# Design review of a minibinder against a RidA family protein

The target is a RidA family protein from the Terrabacteria group, possibly one domain of a longer chain. Its binding site combines a helical face with neighboring strands and loops.

Target sequence: MDRPLASPHDIRNPETLPRPSGFSHAVIAQVGRTVYLAGQTAQSADGTIVPGSMAEQFDVAAGNLVLALHAAGAQPQHLVSLQIFVTDIAEYQRLSKEIGVAYRRHFGHHYPAMALLEVSRLYDPAATVELMGIAVTA

Starting minibinder, 84 residues: GLSREEYIDLLKERAREALEEGDFSELVESIKENAGEEDADYVLKALAEGTGYSMASSFIDAMFELAEYFGEDAEDMAAMMFIV

Folding the sequences together gives this model.
Amino acid sequence: MDRPLASPHDIRNPETLPRPSGFSHAVIAQVGRTVYLAGQTAQSADGTIVPGSMAEQFDVAAGNLVLALHAAGAQPQHLVSLQIFVTDIAEYQRLSKEIGVAYRRHFGHHYPAMALLEVSRLYDPAATVELMGIAVTA
Amino acid sequence: GLSREEYIDLLKERAREALEEGDFSELVESIKENAGEEDADYVLKALAEGTGYSMASSFIDAMFELAEYFGEDAEDMAAMMFIV
Repeated sequence: MDRPLASPHDIRNPETLPRPSGFSHAVIAQVGRTVYLAGQTAQSADGTIVPGSMAEQFDVAAGNLVLALHAAGAQPQHLVSLQIFVTDIAEYQRLSKEIGVAYRRHFGHHYPAMALLEVSRLYDPAATVELMGIAVTA
Repeated sequence: GLSREEYIDLLKERAREALEEGDFSELVESIKENAGEEDADYVLKALAEGTGYSMASSFIDAMFELAEYFGEDAEDMAAMMFIV
């Protein structure tokens, strides 16, 4: 059984803000190299969006983000921030169980500084979710 | 007893009332007495729908108390439901 890797960064959640869930209010990065990650959708290697539910697209997009992390010598626990863009918050909410499973698979229990936003559309009209992050690694 | 559909409707109404009162303690206790891990998905969604996906601290605290009671998969689900 695989255990999630602990983040090297310091999490600060002040009592003067509401209890966070699924994110952290502030992340203090360790000294290191900053990795800026492009937005990732459920793009396959040929550039087309994998068909499926928003949760299936989340899983593919998260995998693509992890591939980008690996190319920079980083791992998911190095993320300091992660933005989640969806085309339909109601659909995201409906699929929260399945998205939670996909999140755990790729990021474990690491909840960086995060935001979730609805956008009217993503560049590829077949895309329902896009992930964009920043990491810091040694 | 209630059918699942009837229970969901009850949960939505009870959640709306608890949110208005700012106190979920009786609802949380009732759910722990009547639902288990296999019910987590529809129970948590019913509460969220009943509150209109409120970000009120009293509701978020109740949701995480229930998610902890239901188990790790419910905790993962709840974590995704309240990202700001």

All structures and mutation effects here come from computation, not from experiment.

The starting design, which serves as the first lead, lays its fifth helix along target residues Tyr92 to Arg104. Its tail reaches the target strand from Met114 to Leu116. Below, residues belong to the binder unless marked as the target's.

## Glutamate in place of Asp73, proline in place of Ala79

In helix 5, Asp73 makes no steady contact, while Ala79 rests against target Tyr111. The design ranks far worse and yields no reliable binding pose. Proline may disrupt the helix, though the mutations are not tested separately.

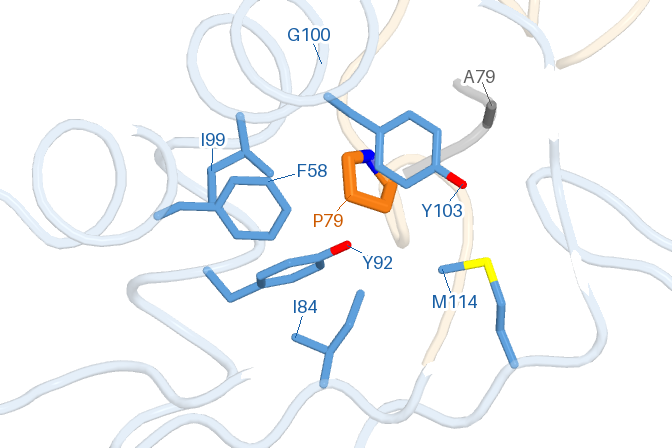
Proline (orange) in place of Ala79 (gray), overlaid on the earlier pose, with target residues including Tyr92 and Tyr103 in blue. Here and below, any dashes link polar atoms that lie close in one sampled model; only those that persist from model to model count as bonds in the text.

## Glutamine in place of Met77

Met77, in helix 5, lies against target Ser96 and Lys97. The mutation is predicted to improve binding and becomes the current lead. Glutamine keeps both contacts and adds a hydrogen bond to target Ser96, so an amide of similar length probably suits this polar patch better.

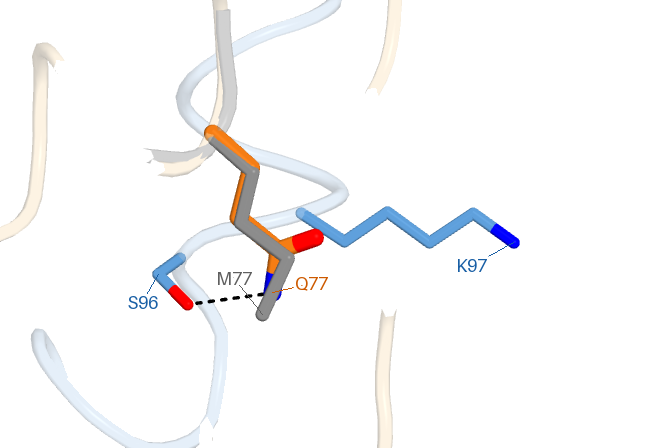
Glutamine in place of Met77, beside target Ser96 and Lys97.

## Tyrosine in place of Lys45 and Met80, glycine in place of Ala79

Lys45, in helix 3, hydrogen-bonds to the backbone of target Arg94, and Ala79 touches target Tyr111. Met80, in helix 5, meets target Ile99 and Tyr103 while its backbone bonds to target Tyr92. Predicted binding is greatly reduced, with no dependable pose. Aromatic crowding and a helix loosened by glycine are both plausible causes.

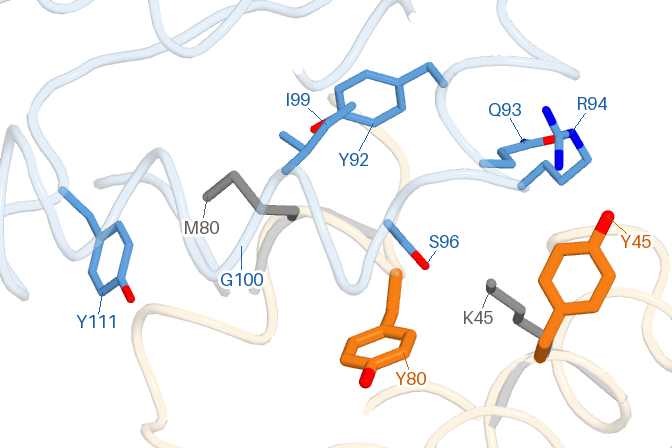
Tyrosines in place of Met80 and Lys45, overlaid on the earlier pose near target Tyr92, Arg94 and Ile99.

## Tyrosine in place of Gln77 and Met80, alanine in place of Val84

Gln77 bonds to target Ser96, and Met80 contacts target Ile99 and Tyr103. The terminal Val84 touches target Phe23 and pairs backbones with target Leu116. The combination is predicted to be strongly deleterious. Ala84 preserves the terminal contacts, but Tyr77 loses the serine bond and Tyr80 trades target Ile99 for target Gly100 and Tyr111, suggesting that the rings fit poorly.

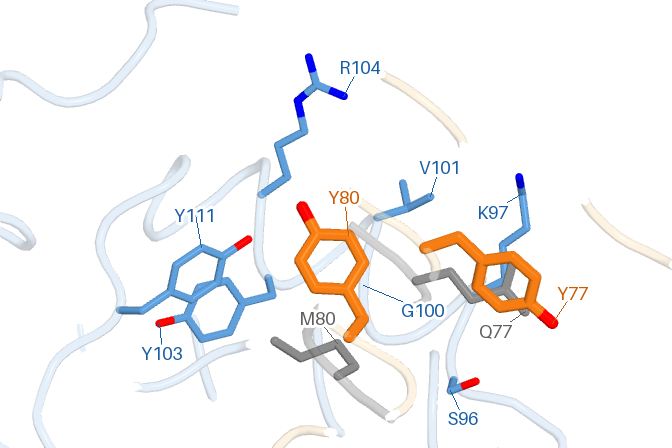
Tyrosines in place of Met80 and Gln77, with target Ser96, Lys97, Tyr103 and Tyr111.

## Arginine in place of Tyr53

Tyr53 sits in a loop against target Gln93. The calculation strongly disfavors the mutation and finds no convincing pose. A flexible, charged chain may be unable to replace the ring's flat packing surface.

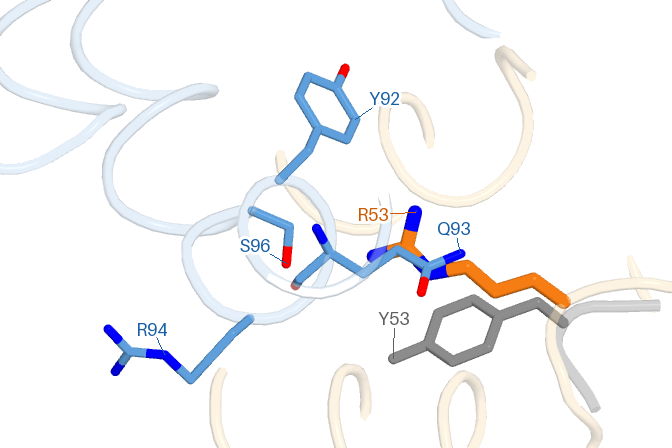
Arginine in place of Tyr53, overlaid on the earlier pose near target Gln93 and Arg94.

## Glutamate in place of Asp73, asparagine in place of Ala79

Asp73 has no regular partner, and Ala79 touches only target Tyr111. This design ranks better, and both mutations are carried forward. The longer Glu73 reaches target Val101, while Asn79 hydrogen-bonds to target Tyr111 and the backbone of target Gly22. These gains apparently outweigh the loss of Val84's backbone bond. Since glutamate is acceptable here, proline probably explains the earlier result at these positions.

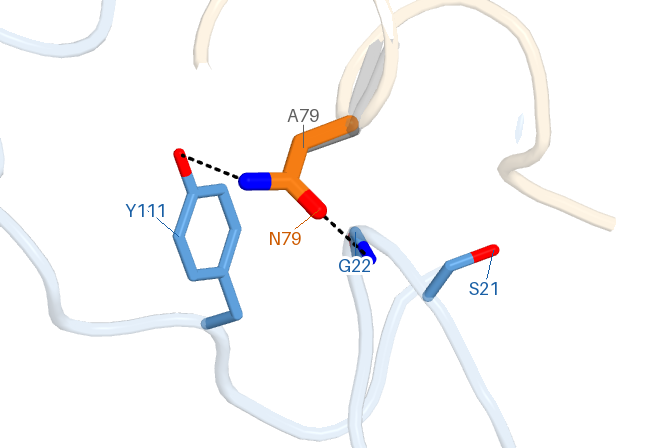
Asparagine in place of Ala79, with target Ser21, Gly22 and Tyr111.

## Tyrosine in place of Gln77

Gln77 hydrogen-bonds to target Ser96 and also touches target Lys97. Tyrosine is predicted to impair binding severely. It contacts both residues but lacks the hydrogen bond, and Lys45 loses target Arg94. A new salt bridge from Asp41 to target Lys97 seems insufficient compensation.

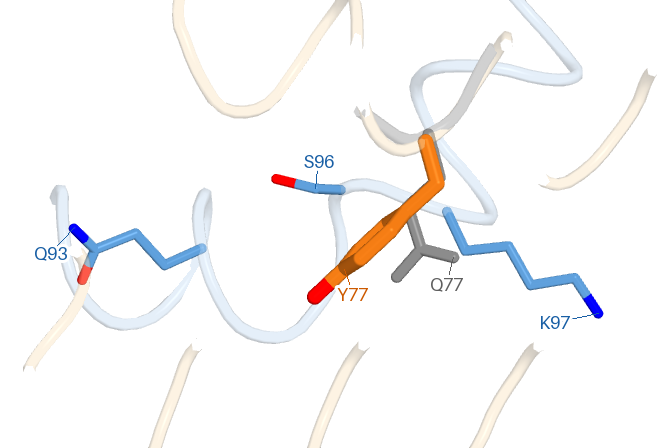
Tyrosine in place of Gln77, with target Gln93, Ser96 and Lys97.

## Alanine in place of Gln77

Here the side chain bonded to target Ser96 shrinks to a methyl group. The design ranks far worse. Ala77 touches only target Lys97, and Asn79 loses its bond to target Tyr111, although Phe82 gains one to target Ser21. With both smaller and larger residues disfavored, glutamine's hydrogen bond looks important.

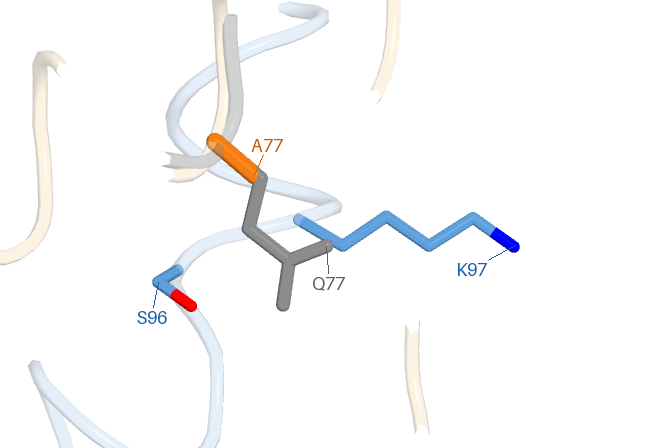
Alanine in place of Gln77, beside target Ser96 and Lys97.

## Tryptophan in place of Met80

In the current lead, Met80 nestles among target Tyr92, Ile99 and Tyr103. Predicted binding is sharply reduced, and no reliable pose emerges. This hydrophobic recess probably accommodates a flexible chain better than a broad, rigid ring.

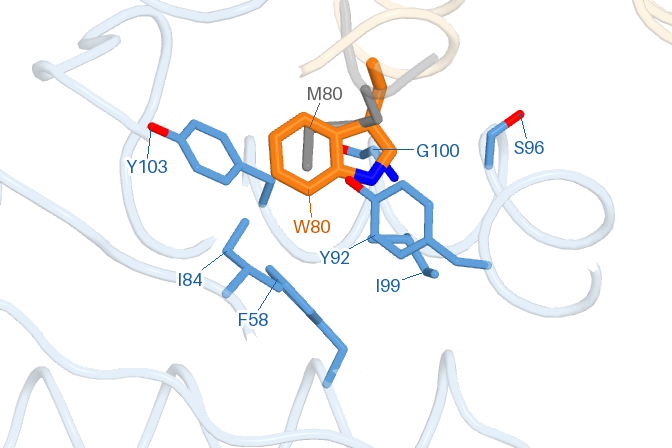
Tryptophan in place of Met80, with target Tyr92, Ile99 and Tyr103.

## Leucine in place of Ile83

Ile83, in the tail, contacts target Gly22, Met114, Ala115 and Leu116. The mutation is predicted to be strongly deleterious and leaves the pose uncertain. Leucine has the same size but branches differently, so shape may matter more than hydrophobicity alone.

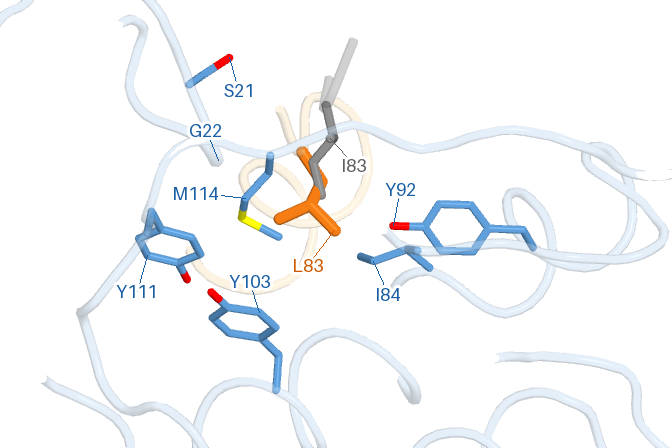
Leucine in place of Ile83, overlaid on the earlier pose near target Gly22 and Met114.

## Arginine in place of Gln77

Gln77 presents a neutral amide to target Ser96, next to target Lys97. Arginine ranks far worse, without a trustworthy pose. Its extra length and its positive charge beside the lysine are possible reasons.

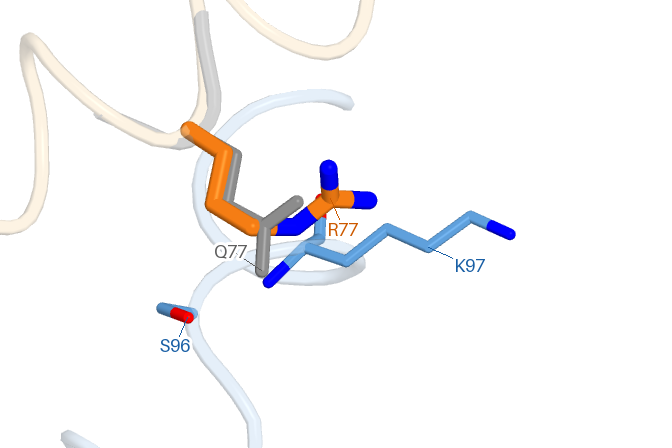
Arginine in place of Gln77, overlaid on the earlier pose beside target Ser96 and Lys97.

## Valine in place of Ile31, lysine in place of Phe64, asparagine in place of Val84

Ile31, in helix 2, has no steady target contact. Phe64, in helix 4, touches target Ser21, and Val84 touches target Phe23. Together the mutations are predicted to be beneficial, and all three join the current lead.

Val31 remains off the interface, while Lys64 and Asn84 keep their predecessors' contacts. Asn84 restores the backbone bond to target Leu116, and Asn79 and Phe82 gain contacts with target Ser21, although Ile83 leaves target Gly22. A better-seated tail may explain the gain, but no single mutation can be credited.

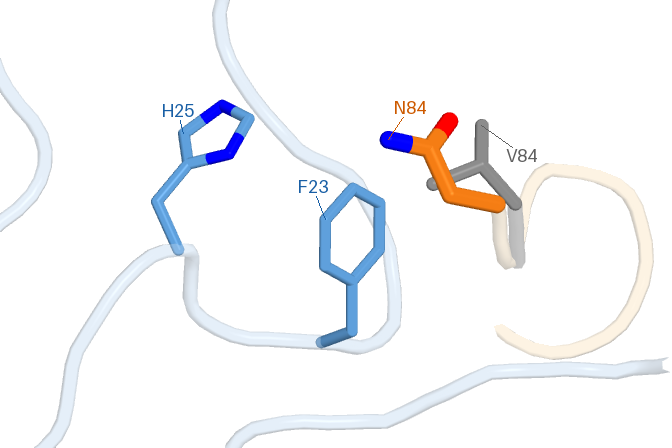
Asparagine in place of Val84, with target Phe23 and His25.

## Leucine in place of Phe59, proline in place of Ile83

Phe59, in helix 4, has no steady target partner, whereas Ile83 spans target Met114 to Leu116. The calculation strongly disfavors the pair. The binder shifts, and Pro83 retains only target Leu116. Either lost strand contacts or altered packing within the binder could be responsible.

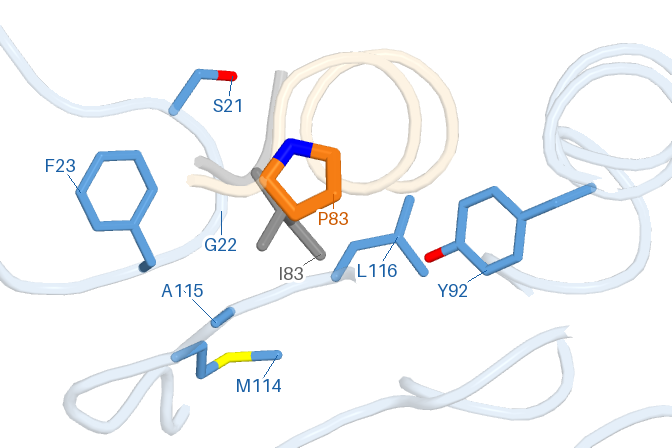
Proline in place of Ile83 in the double mutant, with target Met114, Ala115 and Leu116.

## Proline in place of Ile83

Ile83, against the target strand, now changes alone. Predicted binding is essentially unchanged, and the current lead keeps isoleucine. Pro83 again touches only target Leu116, which implicates Leu59, alone or together with proline, in the previous result. The contacts do not explain why position 83 tolerates proline but not leucine.

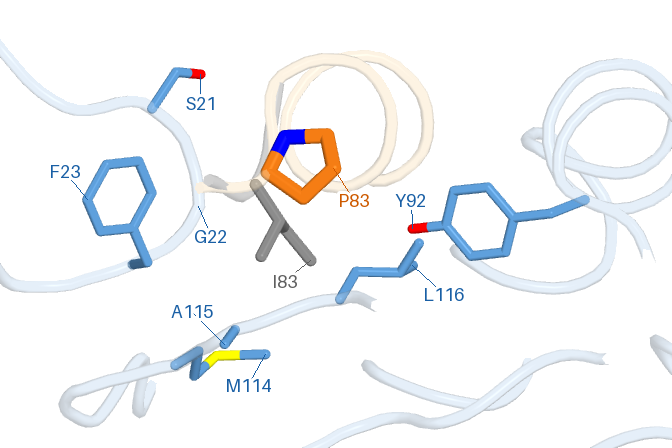
Proline in place of Ile83 alone, with target Phe23, Met114 and Leu116.

## Valine in place of Ile8, serine in place of Gly36, alanine in place of Ser58

These residues lie in helix 1, a loop and helix 4, respectively, without steady target contacts. The mutations are predicted to be neutral and are not retained. The replacements also stay off the interface, which probably explains the result.

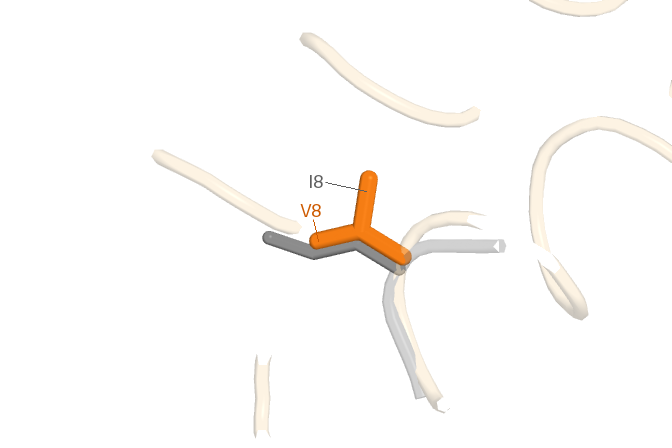
Valine in place of Ile8, with no target residue close enough to show.

## Isoleucine in place of Glu72 and Asn84, aspartate in place of Glu73

Glu72 forms a salt bridge with target Arg104, Glu73 touches target Val101, and Asn84 engages target Phe23 and Leu116. The design ranks far worse and cannot be placed reliably. Removing one acid and shortening another may loosen helix 5, though the terminal mutation could also contribute.

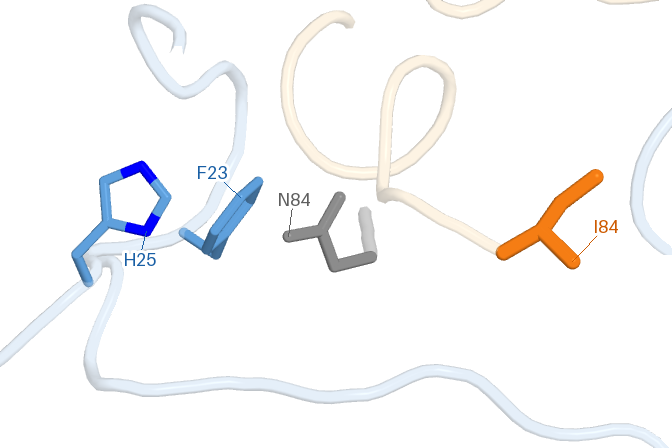
Isoleucine in place of Asn84, overlaid on the earlier pose near target Phe23 and His25.

## Tryptophan in place of Gln77, tyrosine in place of Met80

Gln77 bonds to target Ser96, while Met80, one turn along, meets target Ile99 and Tyr103. The pair is predicted to impair binding greatly, with no credible pose. Crowding is a likely cause, consistent with the other aromatic replacements at these positions.

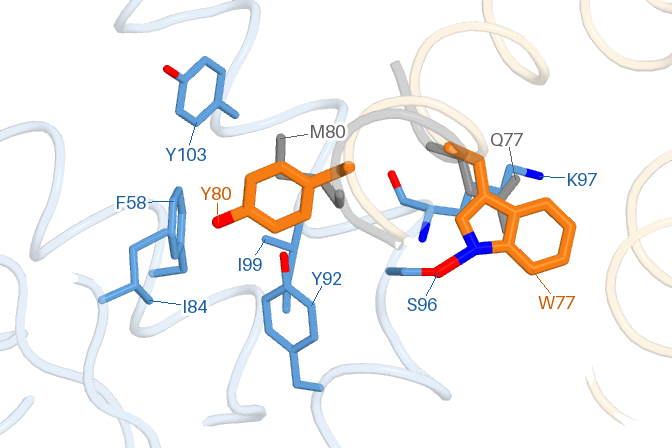
Tyrosine in place of Met80 and tryptophan in place of Gln77, with target Ser96, Ile99 and Tyr103.

## Glutamate in place of Asp41, proline in place of Asn79, glycine in place of Asn84

Asp41, in helix 3, touches target Lys97. Asn79 hydrogen-bonds to target Ser21, Gly22 and Tyr111, and Asn84 meets target Phe23 and Leu116. Predicted binding is much reduced, and the pose is unresolved. Proline is a plausible cause, since it lacks the side-chain amide and strains helices, but its effect is not isolated.

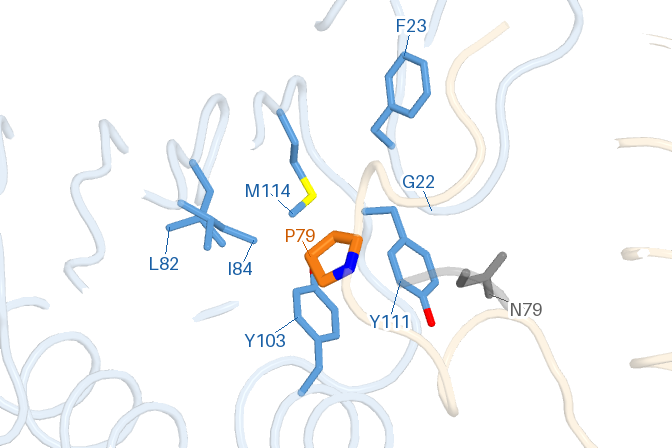
Proline in place of Asn79, overlaid on the earlier pose near target Gly22 and Tyr111.

## Valine in place of Glu73

Glu73 lies against target Val101. The mutation is strongly disfavored by the calculation. Val73 makes no steady contact, the binder shifts, and Lys64 and Phe82 both lose target Ser21. Valine's short reach and weaker helix preference may be responsible.

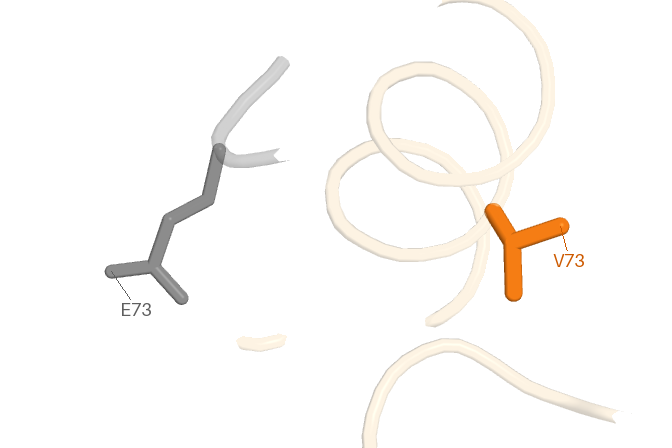
Valine in place of Glu73, with the earlier binder overlaid on the new pose and no target residue close enough to show.

## The final design and what the predictions favor

The best design ranks far better than the start and has a confidently predicted interface. Its mutations give Val31, Lys64, Glu73, Gln77, Asn79 and Asn84.

Final sequence: GLSREEYIDLLKERAREALEEGDFSELVESVKENAGEEDADYVLKALAEGTGYSMASSFIDAMKELAEYFGEEAEDQANMMFIN

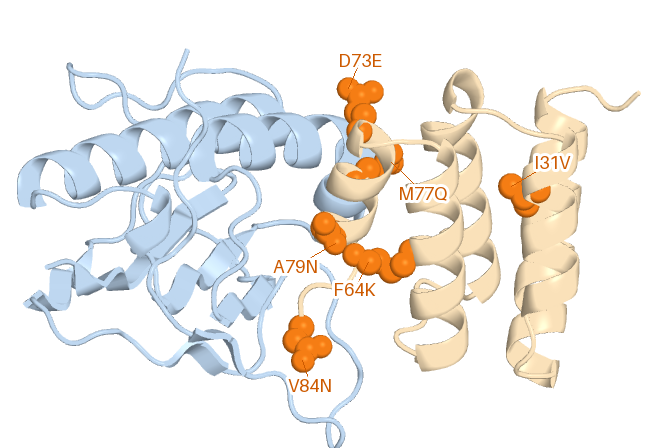
The final complex, with the target in pale blue, the binder in pale orange and the mutated side chains as orange spheres.

The predictions favor an interface centered on helix 5. Neutral amides suit positions 77 and 79, bonding to target Ser96 and to target Ser21, Gly22 and Tyr111, respectively. A flexible, hydrophobic methionine at 80 fits against target Ile99 and Tyr103. Acids at 72 and 76 pair with target Arg104, and glutamate at 73 reaches target Val101.

In the tail, the calculation accepts isoleucine or proline at 83 against the target strand, while Asn84 touches target Phe23 and pairs backbones with target Leu116. Lys45, Tyr53 and Asp61 add contacts with target Arg94, Gln93 and Arg19, respectively.

The predictions argue against aromatic rings at 77 or 80, alanine or arginine at 77, arginine at 53, valine at 73 and leucine at 83. Proline at 79 and leucine at 59 also look unfavorable, although that evidence comes only from combined mutations.